# Mutating a nanobody against a DUF2442 protein

On the DUF2442 domain-containing protein from Spirochaetales, an acidic strand and its adjoining loop lie beside helices that offer hydrophobic side chains. This is the surface our binder, a nanobody, covers.

Target sequence: MYIKDGICYAGELVPEIEVSSIKILDDGMLLVEFSTGETRLFDVTSLLGKGSAFAPLAKEENRLTAKVTHGFVSWLDGEIDIAPETLYAESFKYSKEDYA

Starting nanobody: QVQLQESGGGLVQAGGSLRLSCTTSGFSLYILYTSWFRQAPGEEREFVGEISWDGSDIRYADSVKGRFTISRDNAKNTFYLQMNSLKTEDTAVYYCARRRVRLTLSGVEPIYSPWGQGTQVTVSS

This is the structural model for those sequences.
Amino acid sequence: MYIKDGICYAGELVPEIEVSSIKILDDGMLLVEFSTGETRLFDVTSLLGKGSAFAPLAKEENRLTAKVTHGFVSWLDGEIDIAPETLYAESFKYSKEDYA
Amino acid sequence: QVQLQESGGGLVQAGGSLRLSCTTSGFSLYILYTSWFRQAPGEEREFVGEISWDGSDIRYADSVKGRFTISRDNAKNTFYLQMNSLKTEDTAVYYCARRRVRLTLSGVEPIYSPWGQGTQVTVSS
């Protein structure tokens, strides 16, 4: 199932989304560039509400381990990761004017 | 990169005991869980049990609960599977694996990677 020009289509015509790059910002935020060309903001501390498995991300030093691995964002040398579609769904639109 | 190596497999009579070891190597400060699985011929890999890095969280499959014990020795980067009261049904290749966590649209999912090479356990009647 995919959406093109606001119309929902059956089938798989859109390539899988991936994370292209990230930039670690202050206050637990990531700036995330997706394969779609979009840049979005993600609050890493929001993961603390997803379950106890994410508790290590309460520490800033662990959040600073964020990196892109095969299109996923991961922390702690791969112990914790997030699928790119999920990251997209949990992130916020970004504008230079809004964030500057 | 983390690597895992099982050892301690072999032939044992039913009712006997055997201890498997899983030694981790390679560089990582962040291994949080390790797990044991087993695979009998023609079967899918079956979860046996797992232990957290600090030893505070230990889980077992119902088929082995009360007979198998998982423990760890951080100084040796090794964790163990003590198998007691072995049955012929326990015959399998035993694997250790690093358990990682992934958030998907479906929720929180365990991901097992990397795996060790496996060690054969054969329980004879």

The nanobody's CDR3 loop runs along that strand, with Val101 and Leu103 hydrogen-bonding backbone to backbone with target Glu79, Asp81 and Ala83. Binder Arg98 forms a salt bridge with target Glu79, while binder Arg100 and Arg102 pair with target Asp81.

Every structure and binding effect here is computed, not measured. Residues are numbered sequentially along each chain, without an antibody numbering scheme. Each candidate is made from and compared with the parent sequence, the best design so far.

## Candidate 1: I31L

With I31L, predicted affinity rises. This CDR1 position only grazes target Glu79 with either side chain, and binder Arg98 stops packing against that glutamate, so the contacts do not explain the gain. Leu31 enters the parent sequence.

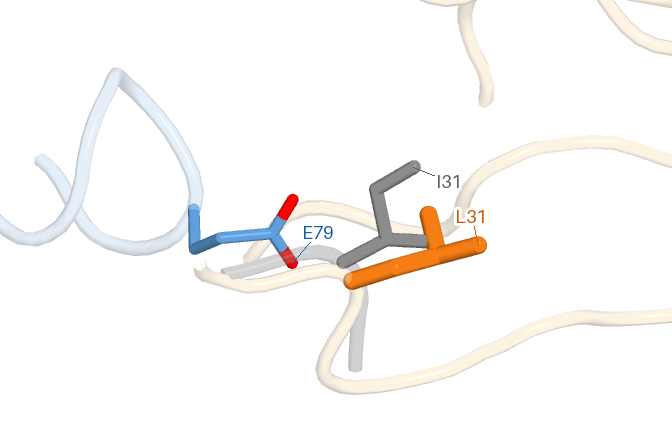
I31L beside target Glu79, with the old side chain in gray, the new one in orange and the target in blue. Each close-up shows one of several predicted models, with close polar atoms joined by dashes; a bond that most other predictions lack is treated as absent in the text.

## Candidate 2: R102N/L105Y

R102N/L105Y sends computed binding sharply down. In the parent's CDR3, Arg102 lies against target Phe72 and pairs with Asp81, while Leu105 rests on target Glu85 and Thr86. The candidate cannot be placed reliably. Losing a positive charge is a plausible cause, though the bulkier tyrosine may also contribute.

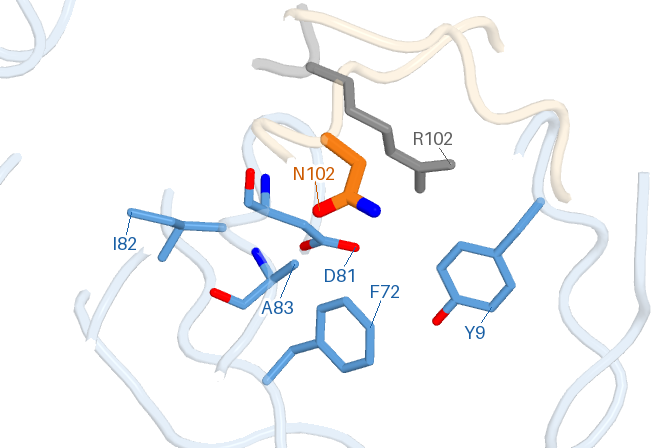
R102N with target Phe72, Asp81 and Ala83.

## Candidate 3: L31Y/L32P

The modelled interaction gets weaker with L31Y/L32P. Binder Tyr31 reaches target Pro56, but position 32 gives up its packing on target Glu79 and Ile80 and its backbone hydrogen bond to Glu79. Proline has no amide hydrogen and restricts the loop, which may outweigh the new contact.

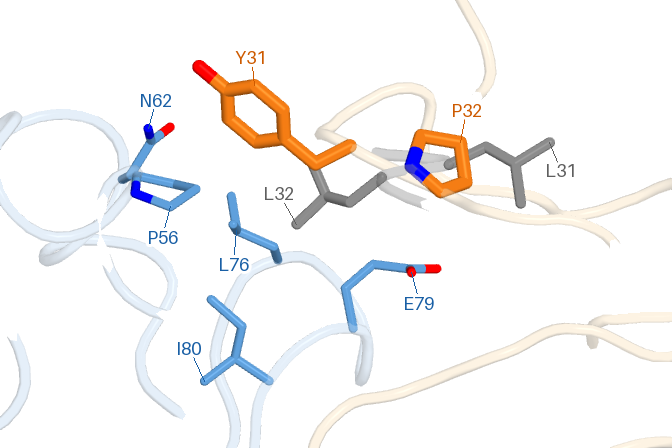
L31Y/L32P near target Pro56, Glu79 and Ile80.

## Candidate 4: L103A

L103A leaves predicted affinity about where it was. Alanine loses target Thr86 but still touches Lys50, Phe54 and Ile82 and keeps the backbone bonds to Asp81 and Ala83. The backbone may matter more here than side-chain length. The parent sequence is unchanged.

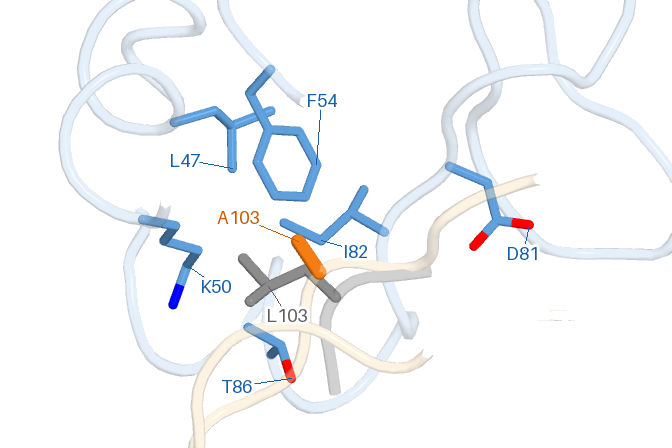
L103A among target Lys50, Phe54, Ile82 and Thr86.

## Candidate 5: R98S/T104H/L105S

R98S/T104H/L105S is predicted to bind far more weakly. Binder Ser98 loses the salt bridge to target Glu79 and the hydrogen bond to Asp77's backbone. Binder Ser105 keeps its backbone bond to target Thr86 but sheds leucine's packing, and position 104 stays peripheral. The serines are probably too short to replace those contacts.

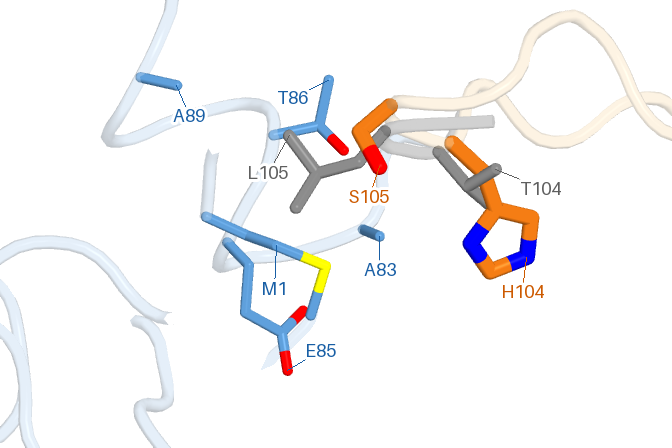
T104H and L105S near target Ala83, Glu85 and Thr86.

## Candidate 6: R100N/R102E

Predicted affinity falls steeply with R100N/R102E, and no dependable binding arrangement emerges. Both arginines pair with target Asp81 in the parent. Making one neutral and the other negative likely turns attraction into repulsion.

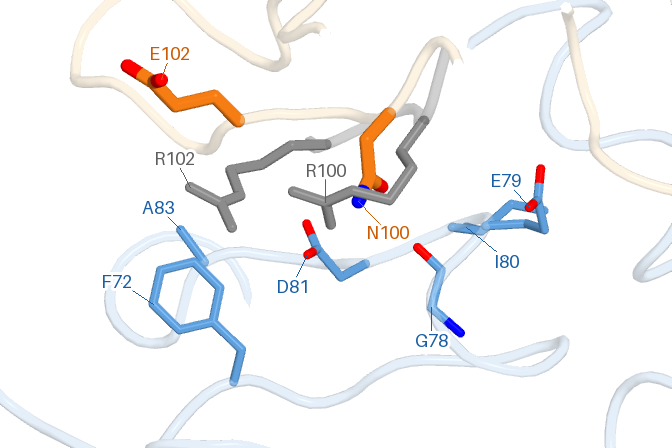
R100N/R102E laid onto the parent's pose, near target Phe72, Glu79 and Asp81.

## Candidate 7: R99A/S113D

Computed binding goes up with R99A/S113D, and both mutations are carried forward. Binder Arg99 only brushes target Glu79, and neither new CDR3 residue holds a contact, so the effect may be indirect. In CDR1, Ser28 gains a hydrogen bond to target Asp77 and Tyr33 settles against target Ala53, while Tyr30 leaves target Leu76.

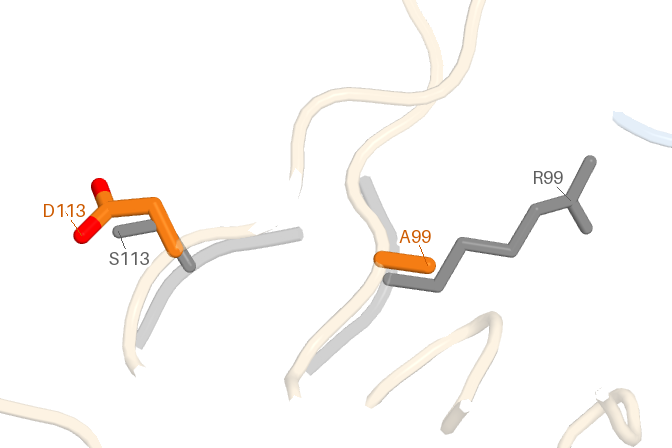
R99A/S113D, with no target residue close enough to draw.

## Candidate 8: L103A/E109L

L103A/E109L makes little difference to the modelled interaction and is not kept. Binder Ala103 again preserves the backbone pairing while losing target Thr86, and position 109 has no lasting contact either way. Elsewhere, gains such as binder Val101 meeting target Ile80 may offset losses such as binder Arg98's bond to target Asp77.

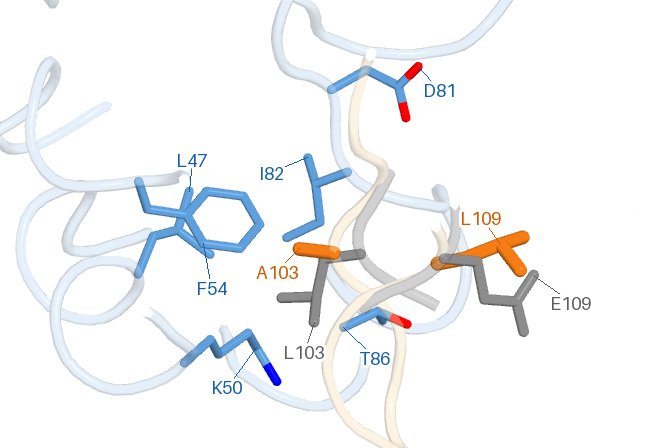
L103A/E109L with target Lys50, Phe54 and Ile82.

## Candidate 9: S52N/L103A

With S52N/L103A, computed binding holds roughly level. The binder's position 52, in CDR2, engages the target as neither serine nor asparagine, and Ala103 retains most of leucine's contacts. The parent sequence stays as it is.

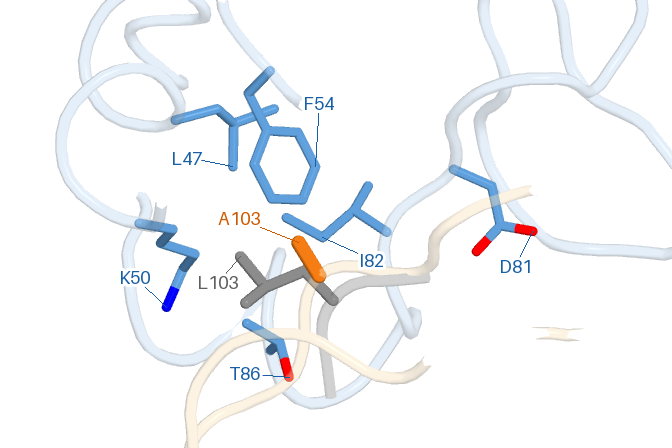
L103A beside target Phe54, Asp81 and Ile82.

## Candidate 10: S106R

S106R is predicted to bind about as tightly as the parent, and is set aside. Neither side chain at this CDR3 position makes a stable contact, suggesting that extra positive charge does little here without a partner.

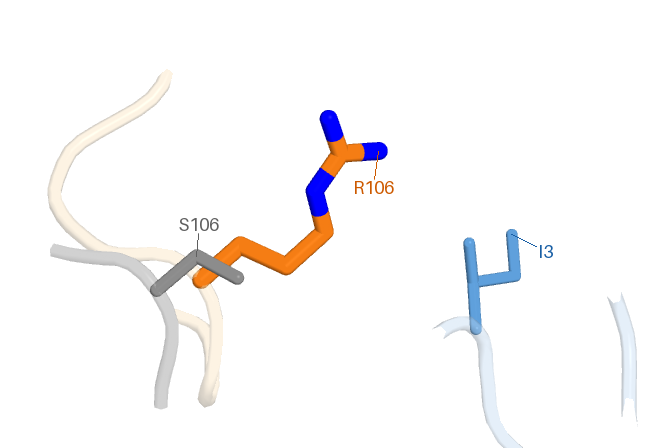
S106R with target Ile3.

## Candidate 11: D57N/V101F/R102E

The modelled interaction gets much weaker with D57N/V101F/R102E, leaving no trustworthy pose. In the parent, Val101 fits against target Ala53 and Phe54, Arg102 pairs with target Asp81, and Asp57 skims target Ser52. Phenylalanine may crowd the site and glutamate may repel Asp81, but their effects cannot be separated.

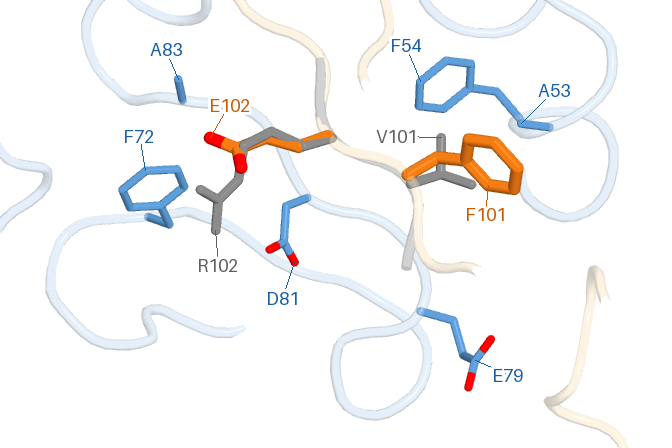
V101F and R102E near target Ala53, Phe54 and Asp81.

## Candidate 12: R100H

Predicted affinity falls with R100H. Histidine still lies against target Glu79 but loses the contact with Gly78 and the salt bridge to Asp81. Although binder Tyr30 regains target Leu76, this single mutation suggests that position 100 benefits from arginine's reach and charge.

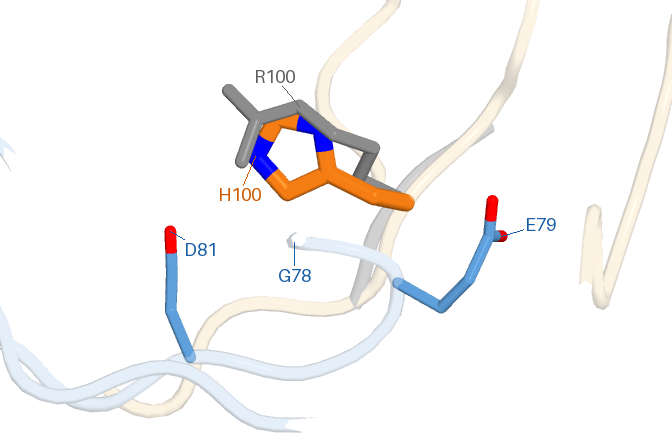
R100H beside target Gly78, Glu79 and Asp81.

## Candidate 13: L29K/D54S/L103A

L29K/D54S/L103A is predicted to bind more tightly and becomes the parent sequence. Binder Lys29 drops leucine's contact with target Leu76, binder position 54 remains unengaged, and Ala103 behaves as before. Nearby, binder Tyr30 gains packing on target Leu76 and Asp77, while binder Ser28 and Arg98 lose their hydrogen bonds to Asp77. Since L103A alone was neutral earlier, the other mutations may be responsible, though neither is tested alone.

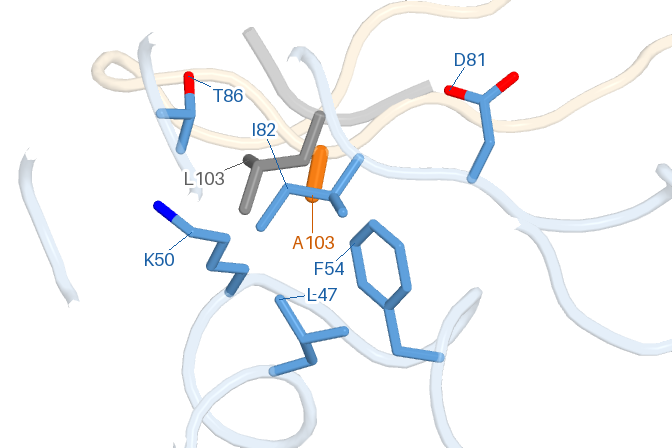
L103A with target Lys50, Phe54, Ile82 and Thr86.

## Candidate 14: Y30H/R100A/G107A

Computed binding drops a long way with Y30H/R100A/G107A, and the complex cannot be modelled with confidence. The mutations replace the tyrosine resting on target Leu76 and Asp77, remove a salt bridge to Asp81, and add a methyl group near target Lys50 and Phe54. Losing Arg100 fits the R100H result, but any of the three could contribute.

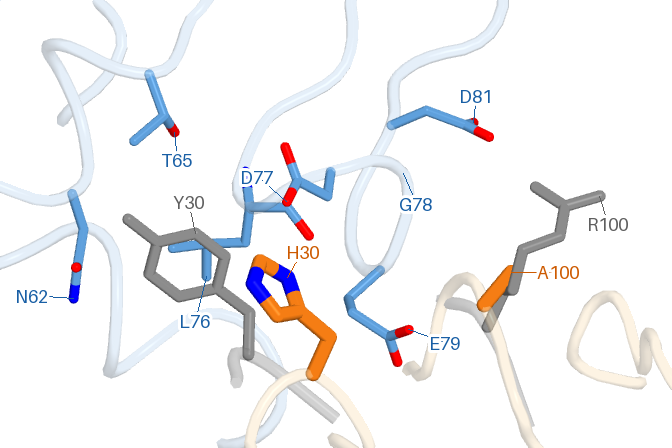
Y30H and R100A laid onto the parent's pose, near target Leu76, Asp77 and Asp81.

## Candidate 15: L32Y/R98K/G107Q

L32Y/R98K/G107Q greatly weakens the modelled interaction. Binder Leu32 nestles among target Pro56, Leu76, Glu79 and Ile80, whereas tyrosine touches only Glu79 and loses the backbone bond to it. Binder Lys98 preserves its salt bridge, and Gln107 loses glycine's faint contacts. A poor fit for the aromatic ring is the most visible explanation, though an unproven one.

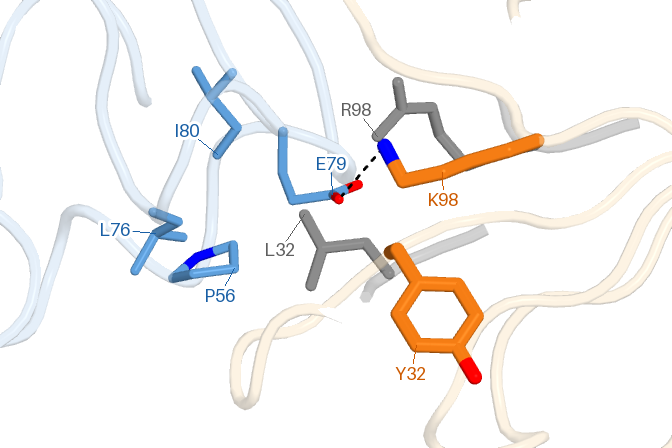
L32Y and R98K with target Pro56, Leu76, Glu79 and Ile80.

## Candidate 16: D57K/E109L

Predicted affinity rises with D57K/E109L, and both join the parent sequence. Binder Lys57 just reaches target Ser52, and Leu109 has no persistent contact. Binder Val101 gains target Ile80 as Val108 loses target Lys50. Shedding negative charge may suit this acidic surface. E109L brought no gain alongside L103A earlier, which points tentatively to D57K.

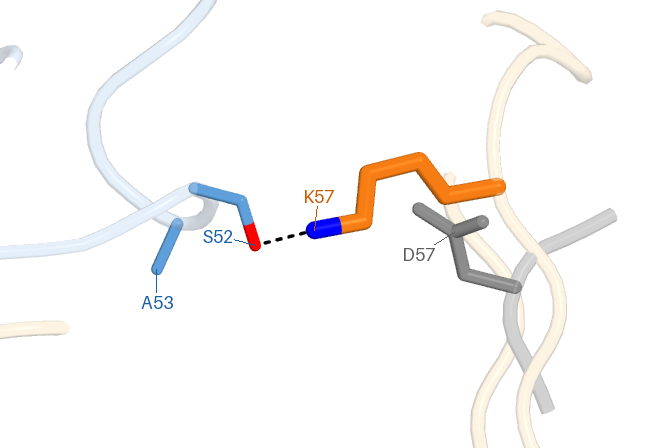
D57K near target Ser52 and Ala53.

## Candidate 17: Y33F

Y33F is predicted to bind much more weakly. Binder Tyr33 rests on target Ala53 and hydrogen-bonds to its backbone. Phenylalanine does neither, the nanobody shifts, and binder Tyr30 loses target Thr65. Only a hydroxyl group has been removed, so that group probably helps anchor CDR1.

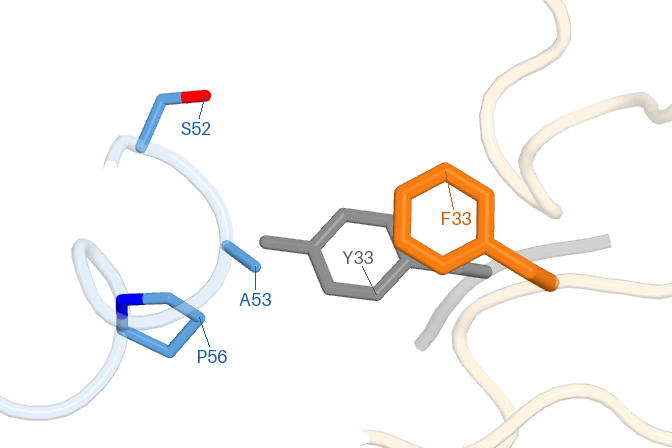
Y33F beside target Ser52, Ala53 and Pro56.

## Candidate 18: R102K/V108I

With R102K/V108I, computed binding goes far down and no convincing pose is found. In the parent, Arg102 pairs with target Asp81 and touches Ala83, while Val108 lies on target Phe54. Lysine keeps the charge but lacks arginine's flat, hydrogen-bonding head, and isoleucine adds bulk. Either could upset the fit.

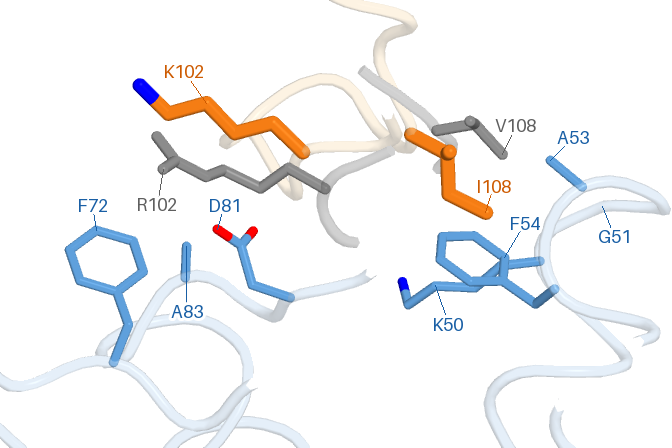
R102K/V108I laid onto the parent's pose, near target Phe54, Asp81 and Ala83.

## The resulting design

Candidate 16 is the best overall, and is predicted to bind far more tightly than the starting nanobody. It carries L29K/I31L/D54S/D57K/R99A/L103A/E109L/S113D.

Final sequence: QVQLQESGGGLVQAGGSLRLSCTTSGFSKYLLYTSWFRQAPGEEREFVGEISWSGSKIRYADSVKGRFTISRDNAKNTFYLQMNSLKTEDTAVYYCARARVRATLSGVLPIYDPWGQGTQVTVSS

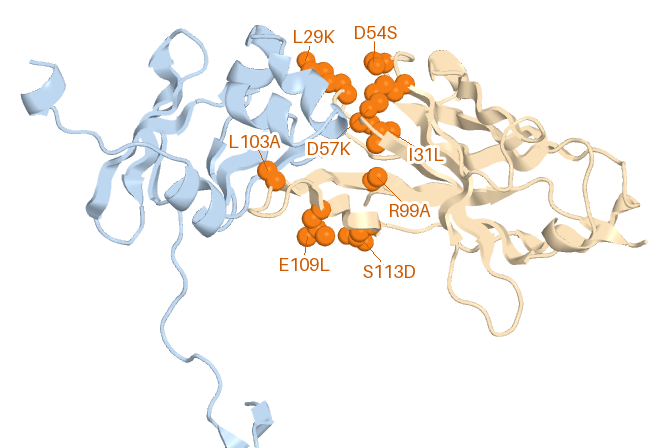
The final complex, with the target in pale blue, the binder in pale orange and the mutated side chains as orange spheres.

## What this target wants from a binder

The predictions favor a CDR3 backbone that pairs with the target from Glu79 to Ala83, flanked by arginines: Arg98 for target Glu79, and Arg100 and Arg102 for target Asp81. Only Arg100 is tested alone, but every candidate that replaces Arg102 fares far worse. Compact valines at binder positions 101 and 108 cover target Phe54, Leu105 covers target Thr86, and position 103 accepts leucine or alanine.

In CDR1, the models favor Tyr33 with its hydroxyl at target Ala53, Leu32 in the hydrophobic patch around target Pro56 and Ile80, and Tyr30 against target Leu76 and Asp77.

The predicted gains come mostly from changes at the margins of the interface or beyond it. Within the core, the predictions argue against acidic residues facing target Asp81, proline or tyrosine at binder position 32, and extra bulk against target Phe54, although those warnings rest on combined mutations. Even a swap that looks conservative, such as Y33F, can carry a large predicted cost.